Side-chain swaps in a minibinder against a Streptomyces carrier domain-containing protein

The binder covered a mostly helical surface of a carrier domain-containing protein from Streptomyces. This surface combined aromatic and aliphatic side chains with a serine and several acidic residues, and the 83-residue minibinder met it with its second and third helices.

Target sequence: MTDHHTAPPEPTAPGRVRAVVTEEWSGALGLPRSPQLRGDEDFFEIGGNSMQAIVMLDRIGARLAVEPSVEALYLDGTLDALVEHCEDVVREEHRAGHVTGGRDTGPR

Starting binder sequence: SEEERRAIEYLERLKVAYDRGEDVDLSEEELRALLRYLIGKYLGARASTDFPSPEAQEAEEDFLDKMIIFARKQHKIAKRASQ

Predicted complex (target, then binder):
């Protein structure tokens, strides 16, 4: 299997998004990283508040170089949904760069 | 805007239901629009320097947080009912 993804910015490796999100999720809620961390539990139902959510998303965004949607978290606040959302945003950022590469690539 | 006017009307109904401990009669789509409005207001309140005191700002943030949490619960109920 050849790795063709050496171009900057390097797309996030598979599993990187989940690792980043899980770390920040656990940190925001004061939880240890453990095998009991369930992907189907809701951030707000297990005790998260709006301030923790905003700080968490800001840190995730900084680490992944994207801006996750605050609205998306409030609509479906599970860890799995947040990971999927962040994966989508990272993918869209990568796709937008590829789409613009054909005509207006350089000066940005 | 028309979207904002509708969201304000939805908020009034949400608040009445909250005060009574009842479910609100809003659809999934109406609750989604209301959530977007409330989240925007919450973020705006946190960033604002226009409050007469820190206590007033905290009260507004607390109110909005309560409405957001309640609207989230109502949205899940409405989503289930629409499926």
């Amino acid at each position: 299997m050849t790795d063709h993804h050496t171009a900057p910015p390097e797309p996030t490796a598979p599993g990187r998004v989940r690792a980043v999100v899980t770390e920040e999720w656990s940190g925001a809620l004061g939880l240890p990283r453990s095998p009991q961390l369930r992907g189907d539990e809701d951030f707000f139902e297990i005790g998260g508040n709006s301030m923790q959510a905003i700080v968490m998303l800001d840190r995730i965004g900084a680490r992944l170089a994207v801006e996750p949607s605050v609205e998306a978290l409030y609509l479906d606040g599970t860890l799995d949904a947040l990971v999927e959302h962040c994966e989508d945003v990272v993918r869209e950022e990568h796709r937008a760069g590829h789409v613009t590469g054909g005509r207006d690539t350089g000066p940005r | 805007s028309e979207e904002e006017r509708r969201a304000i009307e939805y908020l009034e109904r949400l608040k009445v239901a909250y005060d009574r401990g009842e479910d609100v009669d809003l659809s999934e789509e109406e609750l989604r629009a209301l959530l977007r409005y409330l989240i925007g207001k919450y973020l705006g309140a946190r960033a604002s320097t226009d409050f007469p005191s820190p206590e007033a700002q905290e009260a507004e943030e607390d109110f909005l947080d309560k409405m957001i949490i309640f609207a989230r619960k109502q949205h899940k109920i409405a989503k289930r009912a629409s499926q």

All structures and effects were computed, by predicting each complex and scoring its interface, and none was confirmed by experiment. Each variant was built on the running best, initially the starting design, and compared with it. Swaps always refer to binder residues.

The swap D65->A removed a helix 3 carboxylate that had hydrogen bonded to target S50. The modelled interaction got weaker, and the starting design was kept. The variant could not be placed on the target with confidence. An alanine side chain cannot accept a hydrogen bond, so the loss of the link to target S50 was the likely cause.

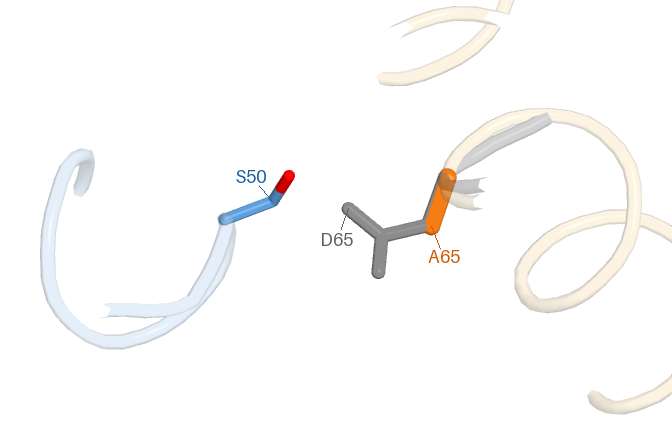
D65->A is shown near target S50, with the variant laid onto the earlier design's pose, the old side chain in gray, the new one in orange and the target residue in blue. Dashes in these pictures mark polar contacts in a single prediction; the description keeps to bonds found in a majority of the models.

In the same helix, I68->S put a small polar side chain where isoleucine had rested against target Y74. The predicted effect was negative, and the swap was dropped. No reliable binding arrangement emerged, probably because serine offered too little nonpolar surface to cover the tyrosine ring.

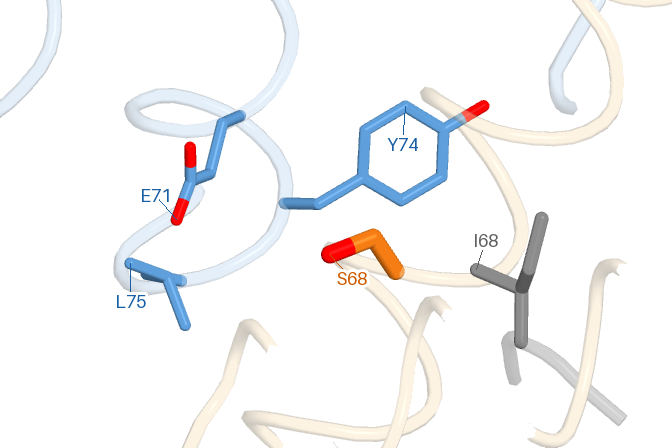
I68->S is overlaid on the earlier design's pose beside target E71, Y74 and L75.

L35->W enlarged a helix 2 residue that had only grazed target L75. The swap was predicted to be tolerated, without a clear gain, and was not retained. Tryptophan lay against both target Y74 and L75, so broader contact did not in itself make a better design.

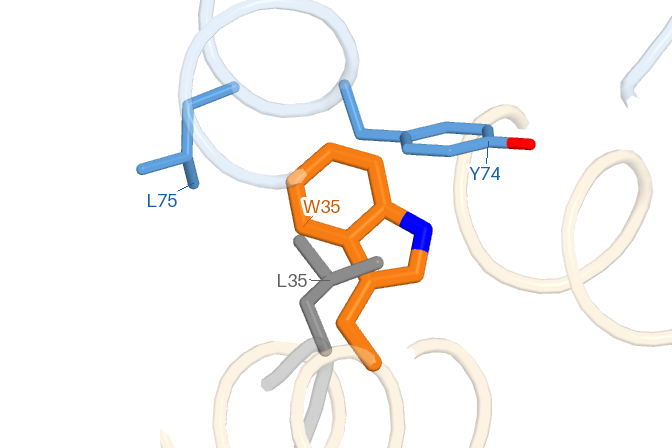
L35->W is shown with target Y74 and L75.

R72->S shortened a helix 3 residue that had formed a salt bridge with target D42, touched target F44 and Y74, and hydrogen bonded to the backbone of that tyrosine. This variant was far superior by the score and became the running best. Serine kept both the backbone hydrogen bond and the packing with target Y74. Elsewhere, binder I69 reached target F44, while binder R32 lost touch with target L75. The smaller side chain may have let helix 3 settle more comfortably, outweighing the lost salt bridge.

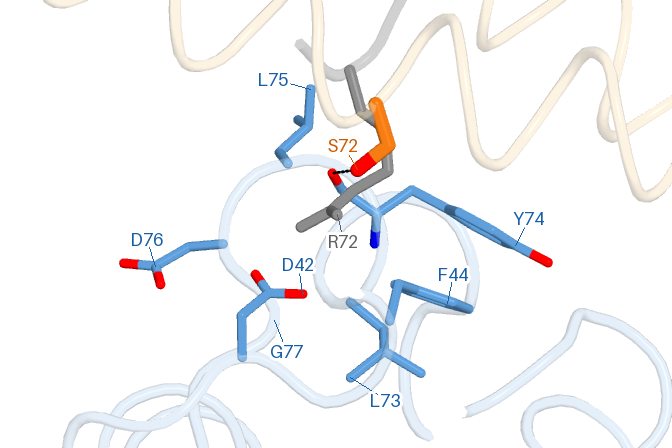
R72->S is shown among target residues including D42, F44 and Y74.

Y42->F + S72->R combined two swaps. The helix 2 tyrosine had contacted target S50 and I54 and hydrogen bonded to the backbone of target M51, while the serine had engaged target Y74. The pair was predicted to destabilize the complex and was set aside. Phenylalanine kept the packing without the hydrogen bond, and arginine resumed its former contacts. Given the preceding result, the returning arginine was the likelier cause, although this comparison did not separate the swaps.

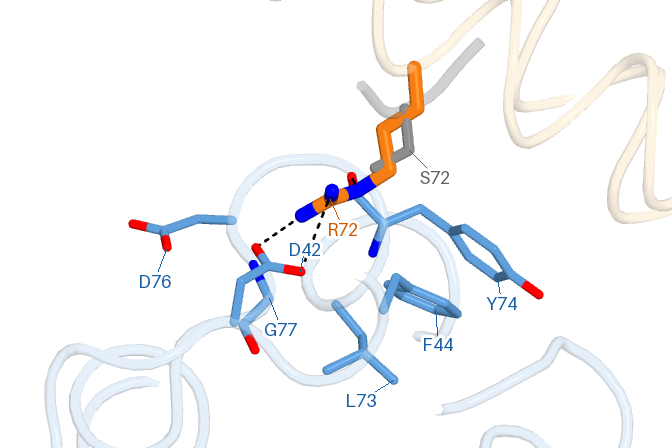
The S72->R swap of the pair is shown with target residues including D42, F44 and Y74.

H75->L replaced a helix 3 histidine that had leaned on the target's own L75. The modelled interaction got much weaker, so histidine stayed. The prediction gave no dependable placement for the variant, and the contacts did not explain why a leucine should fare so poorly beside a nonpolar partner.

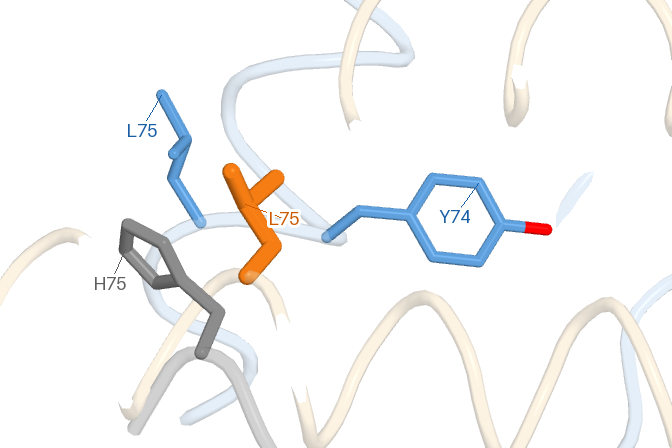
Binder swap H75->L is shown beside target Y74 and L75.

I68->L exchanged the isoleucine against target Y74 for its isomer. The predicted effect was strongly positive, and the running best now carried both L68 and S72. Leucine still lay against target Y74, and binder R32 regained contact with target L75. Leucine branches farther from the backbone and generally suits helices better, so a closer fit to the ring or a steadier helix could have accounted for the gain.

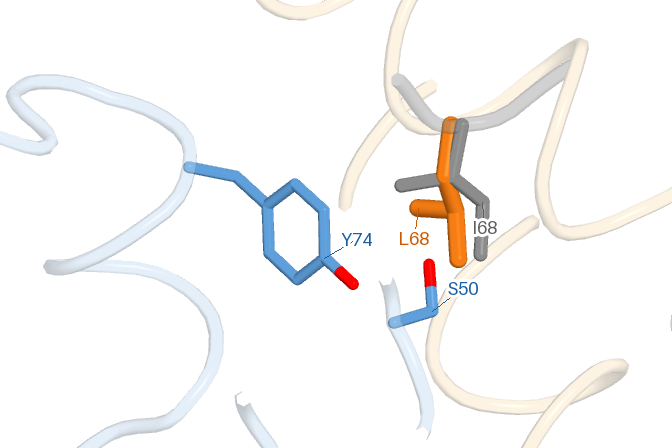
I68->L is shown with target S50 and Y74.

H75->L was then made in this new background, where the histidine again touched target L75. The modelled interaction was essentially unchanged, and the swap was not kept. Leucine maintained that contact, binder K76 gained a salt bridge to target E45, and binder K79 hydrogen bonded to the backbone of target L75. The contrast with the earlier attempt suggested that binder L68 had made the interface more forgiving of this change.

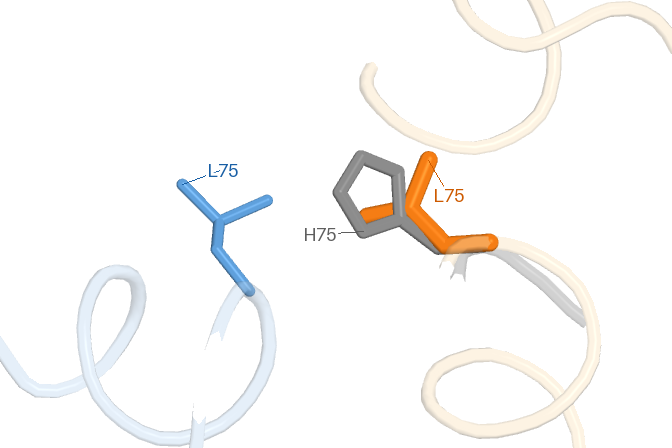
Binder swap H75->L is shown next to target L75.

D65->Y introduced an aromatic ring in place of the aspartate, which sat against target S50 and hydrogen bonded to both its side chain and its backbone. The swap was predicted to be severely damaging and was discarded. The binder's position on the target became uncertain. Tyrosine presumably could not reproduce the compact hydrogen bonding of a carboxylate, and its bulk may have added crowding.

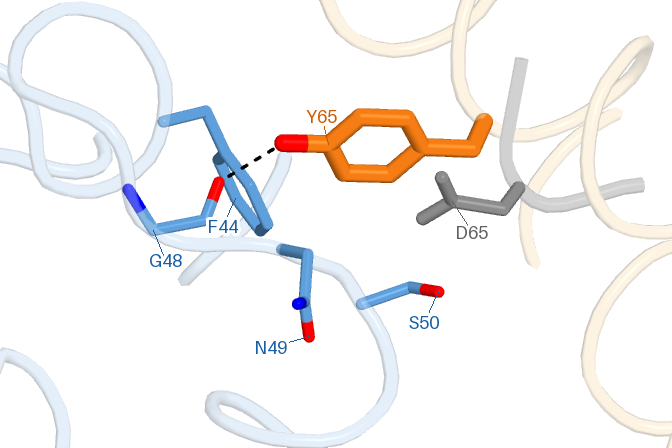
D65->Y is shown with target F44, G48, N49 and S50.

R32->K + Y42->F altered two helix 2 residues: the arginine touching target L75, and the tyrosine that contacted target S50 and I54 and bonded to the backbone of target M51. Together they were predicted to stabilize the complex, and both entered the running best. Lysine stayed against target L75. Phenylalanine lost the hydrogen bond but packed against target M51 as well as S50 and I54, and binder K76 gained a salt bridge to target E45. A plain ring plausibly suited this largely nonpolar patch, but this variant alone could not assign the gain to either swap.

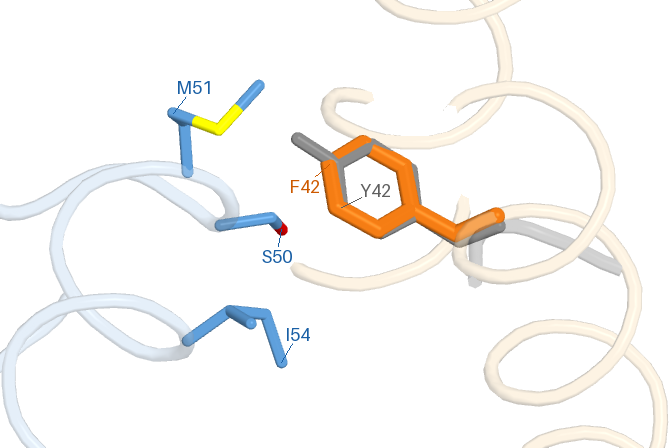
The Y42->F swap of the pair is shown with target S50, M51 and I54.

D65->K reversed the charge of the residue bonded to the side chain and backbone of target S50. The variant was far inferior by the score, and aspartate remained. No trustworthy model of the complex was obtained. Lysine's charged amine donates hydrogen bonds but cannot accept them, which probably made it a poor match for a site that suited an acceptor.

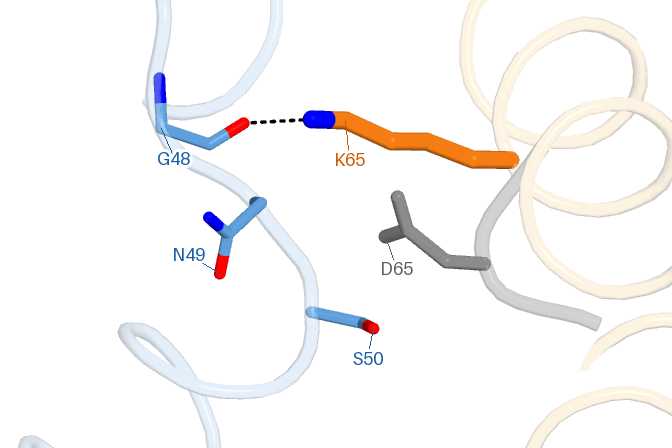
D65->K is shown with target G48, N49 and S50.

K76->R kept the positive charge of a helix 3 residue that had formed salt bridges with target D42 and E45. The predicted effect was neutral, and lysine was retained. Arginine preserved these bridges and added packing against the same residues, while binder I69 picked up target N49. Either basic side chain appeared to serve this acidic patch.

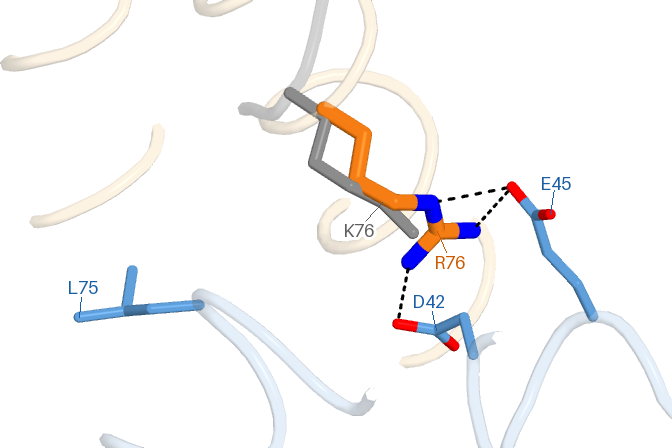
K76->R is shown with target D42, E45 and L75.

H75->Y placed a larger ring where histidine had contacted target L75. The swap was predicted to be tolerated, and the running best did not change. Tyrosine held the same contact, although binder K76 lost its salt bridge to target E45. That bridge had now come and gone in neutral variants, which suggested that it contributed little by itself.

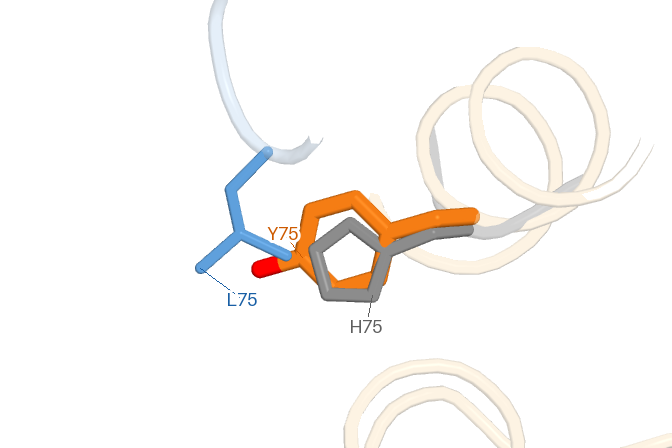
H75->Y is shown beside target L75.

F42->Y restored the hydroxyl to the ring lying against target S50, M51 and I54. The variant was about level with the running best by the score, so phenylalanine stayed. Tyrosine traded packing against target M51 for a hydrogen bond to its backbone, and binder R46 also lost contact with that methionine. Because the two rings were nearly interchangeable here, R32->K probably supplied much of the earlier paired gain, although its contacts did not reveal why.

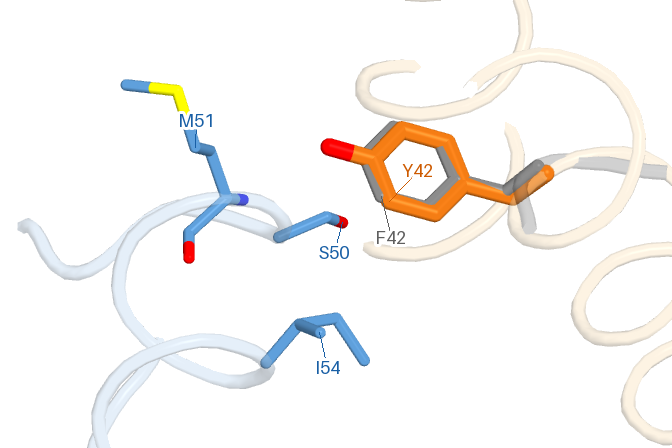
F42->Y is shown with target S50, M51 and I54.

D65->T substituted a neutral, branched polar residue for the aspartate hydrogen bonded to target S50. The modelled interaction became much weaker, and the swap was rejected. Threonine still touched target S50 but bonded to neither its side chain nor its backbone. Binder L43 also lost target I54, while binder I69 gained target N49. Together with the other swaps at this position, the result implied that hydrogen bonding mattered more than simple contact.

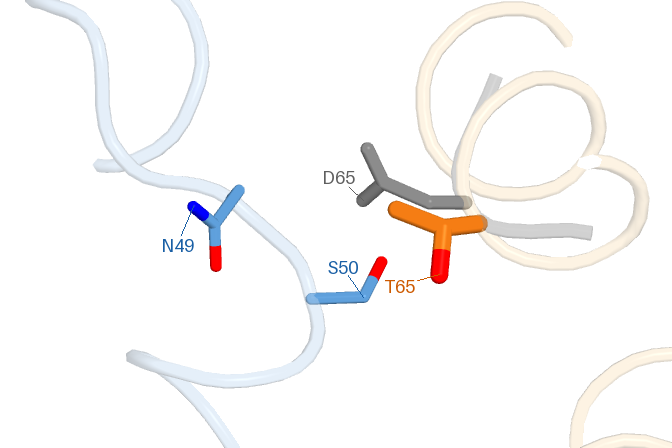
D65->T is shown with target N49 and S50.

I69->Q brought a polar amide to the helix 3 position resting on target F44. The predicted effect was negligible, and isoleucine was kept. Glutamine also lay against target F44, perhaps because its methylene groups provided enough nonpolar surface for the ring.

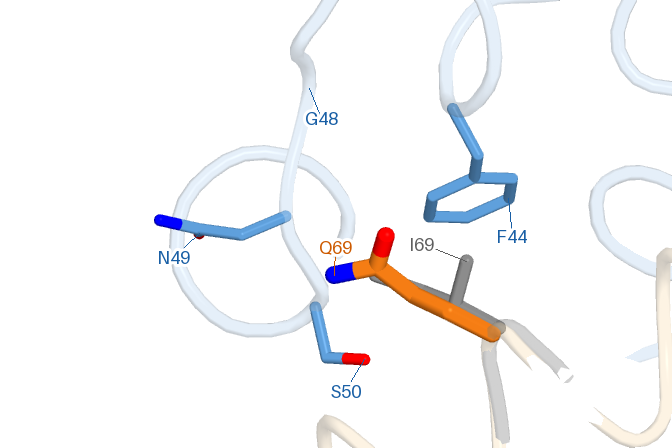
I69->Q is shown with target F44, G48, N49 and S50.

L68->F set an aromatic ring where leucine had packed against target Y74. It was predicted to destabilize the complex greatly, and leucine was retained. The variant had no well-defined position on the target. Phenylalanine was probably too large or rigid for a site where serine and even isoleucine had also fallen short of leucine.

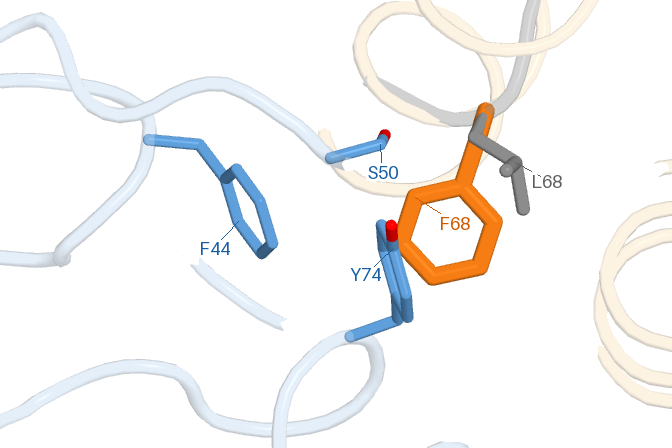
L68->F is overlaid on the earlier design's pose beside target F44, S50 and Y74.

The best design of the series carried R32->K + Y42->F + I68->L + R72->S. It was far superior to the starting design by the score, and its interface was predicted with confidence.

Final binder sequence: SEEERRAIEYLERLKVAYDRGEDVDLSEEELKALLRYLIGKFLGARASTDFPSPEAQEAEEDFLDKMLIFASKQHKIAKRASQ

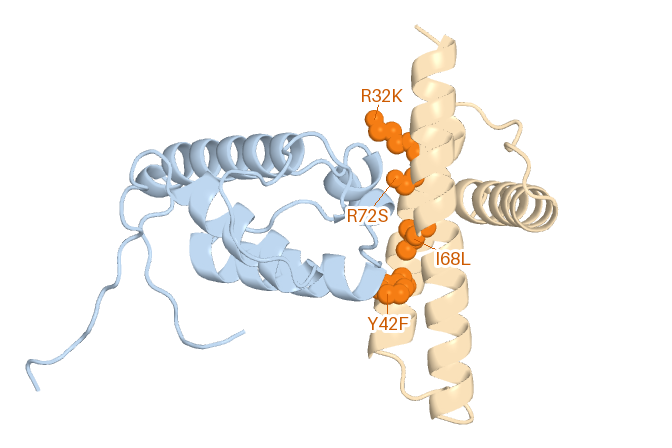
The whole final complex is shown with the target in pale blue, the binder in pale orange and the side chains that differ from the start as orange spheres.

Overall, the predictions favored a binder whose helix 3 closely matched target S50 and Y74. That meant aspartate at binder position 65 to hydrogen bond with the serine's side chain and backbone, leucine at 68 to fit against the tyrosine, and a small serine at 72 to bond to the tyrosine's backbone. On helix 2, either phenylalanine or tyrosine at 42 suited the patch around target M51 and I54, and lysine at 32 appeared preferable to arginine beside target L75. In the final model, binder L35 and I39 also flanked target Y74 and binder R36 paired with target E71, although the importance of these contacts was not established.

The predictions were more permissive elsewhere in the binder, accepting lysine or arginine at 76 opposite target D42 and E45, isoleucine or glutamine at 69, and histidine, leucine or tyrosine at 75 once L68 was present. They disfavored every tested replacement of binder D65, a small polar or bulky aromatic residue at 68, leucine at 75 alongside I68, and arginine at 72 despite its salt bridge.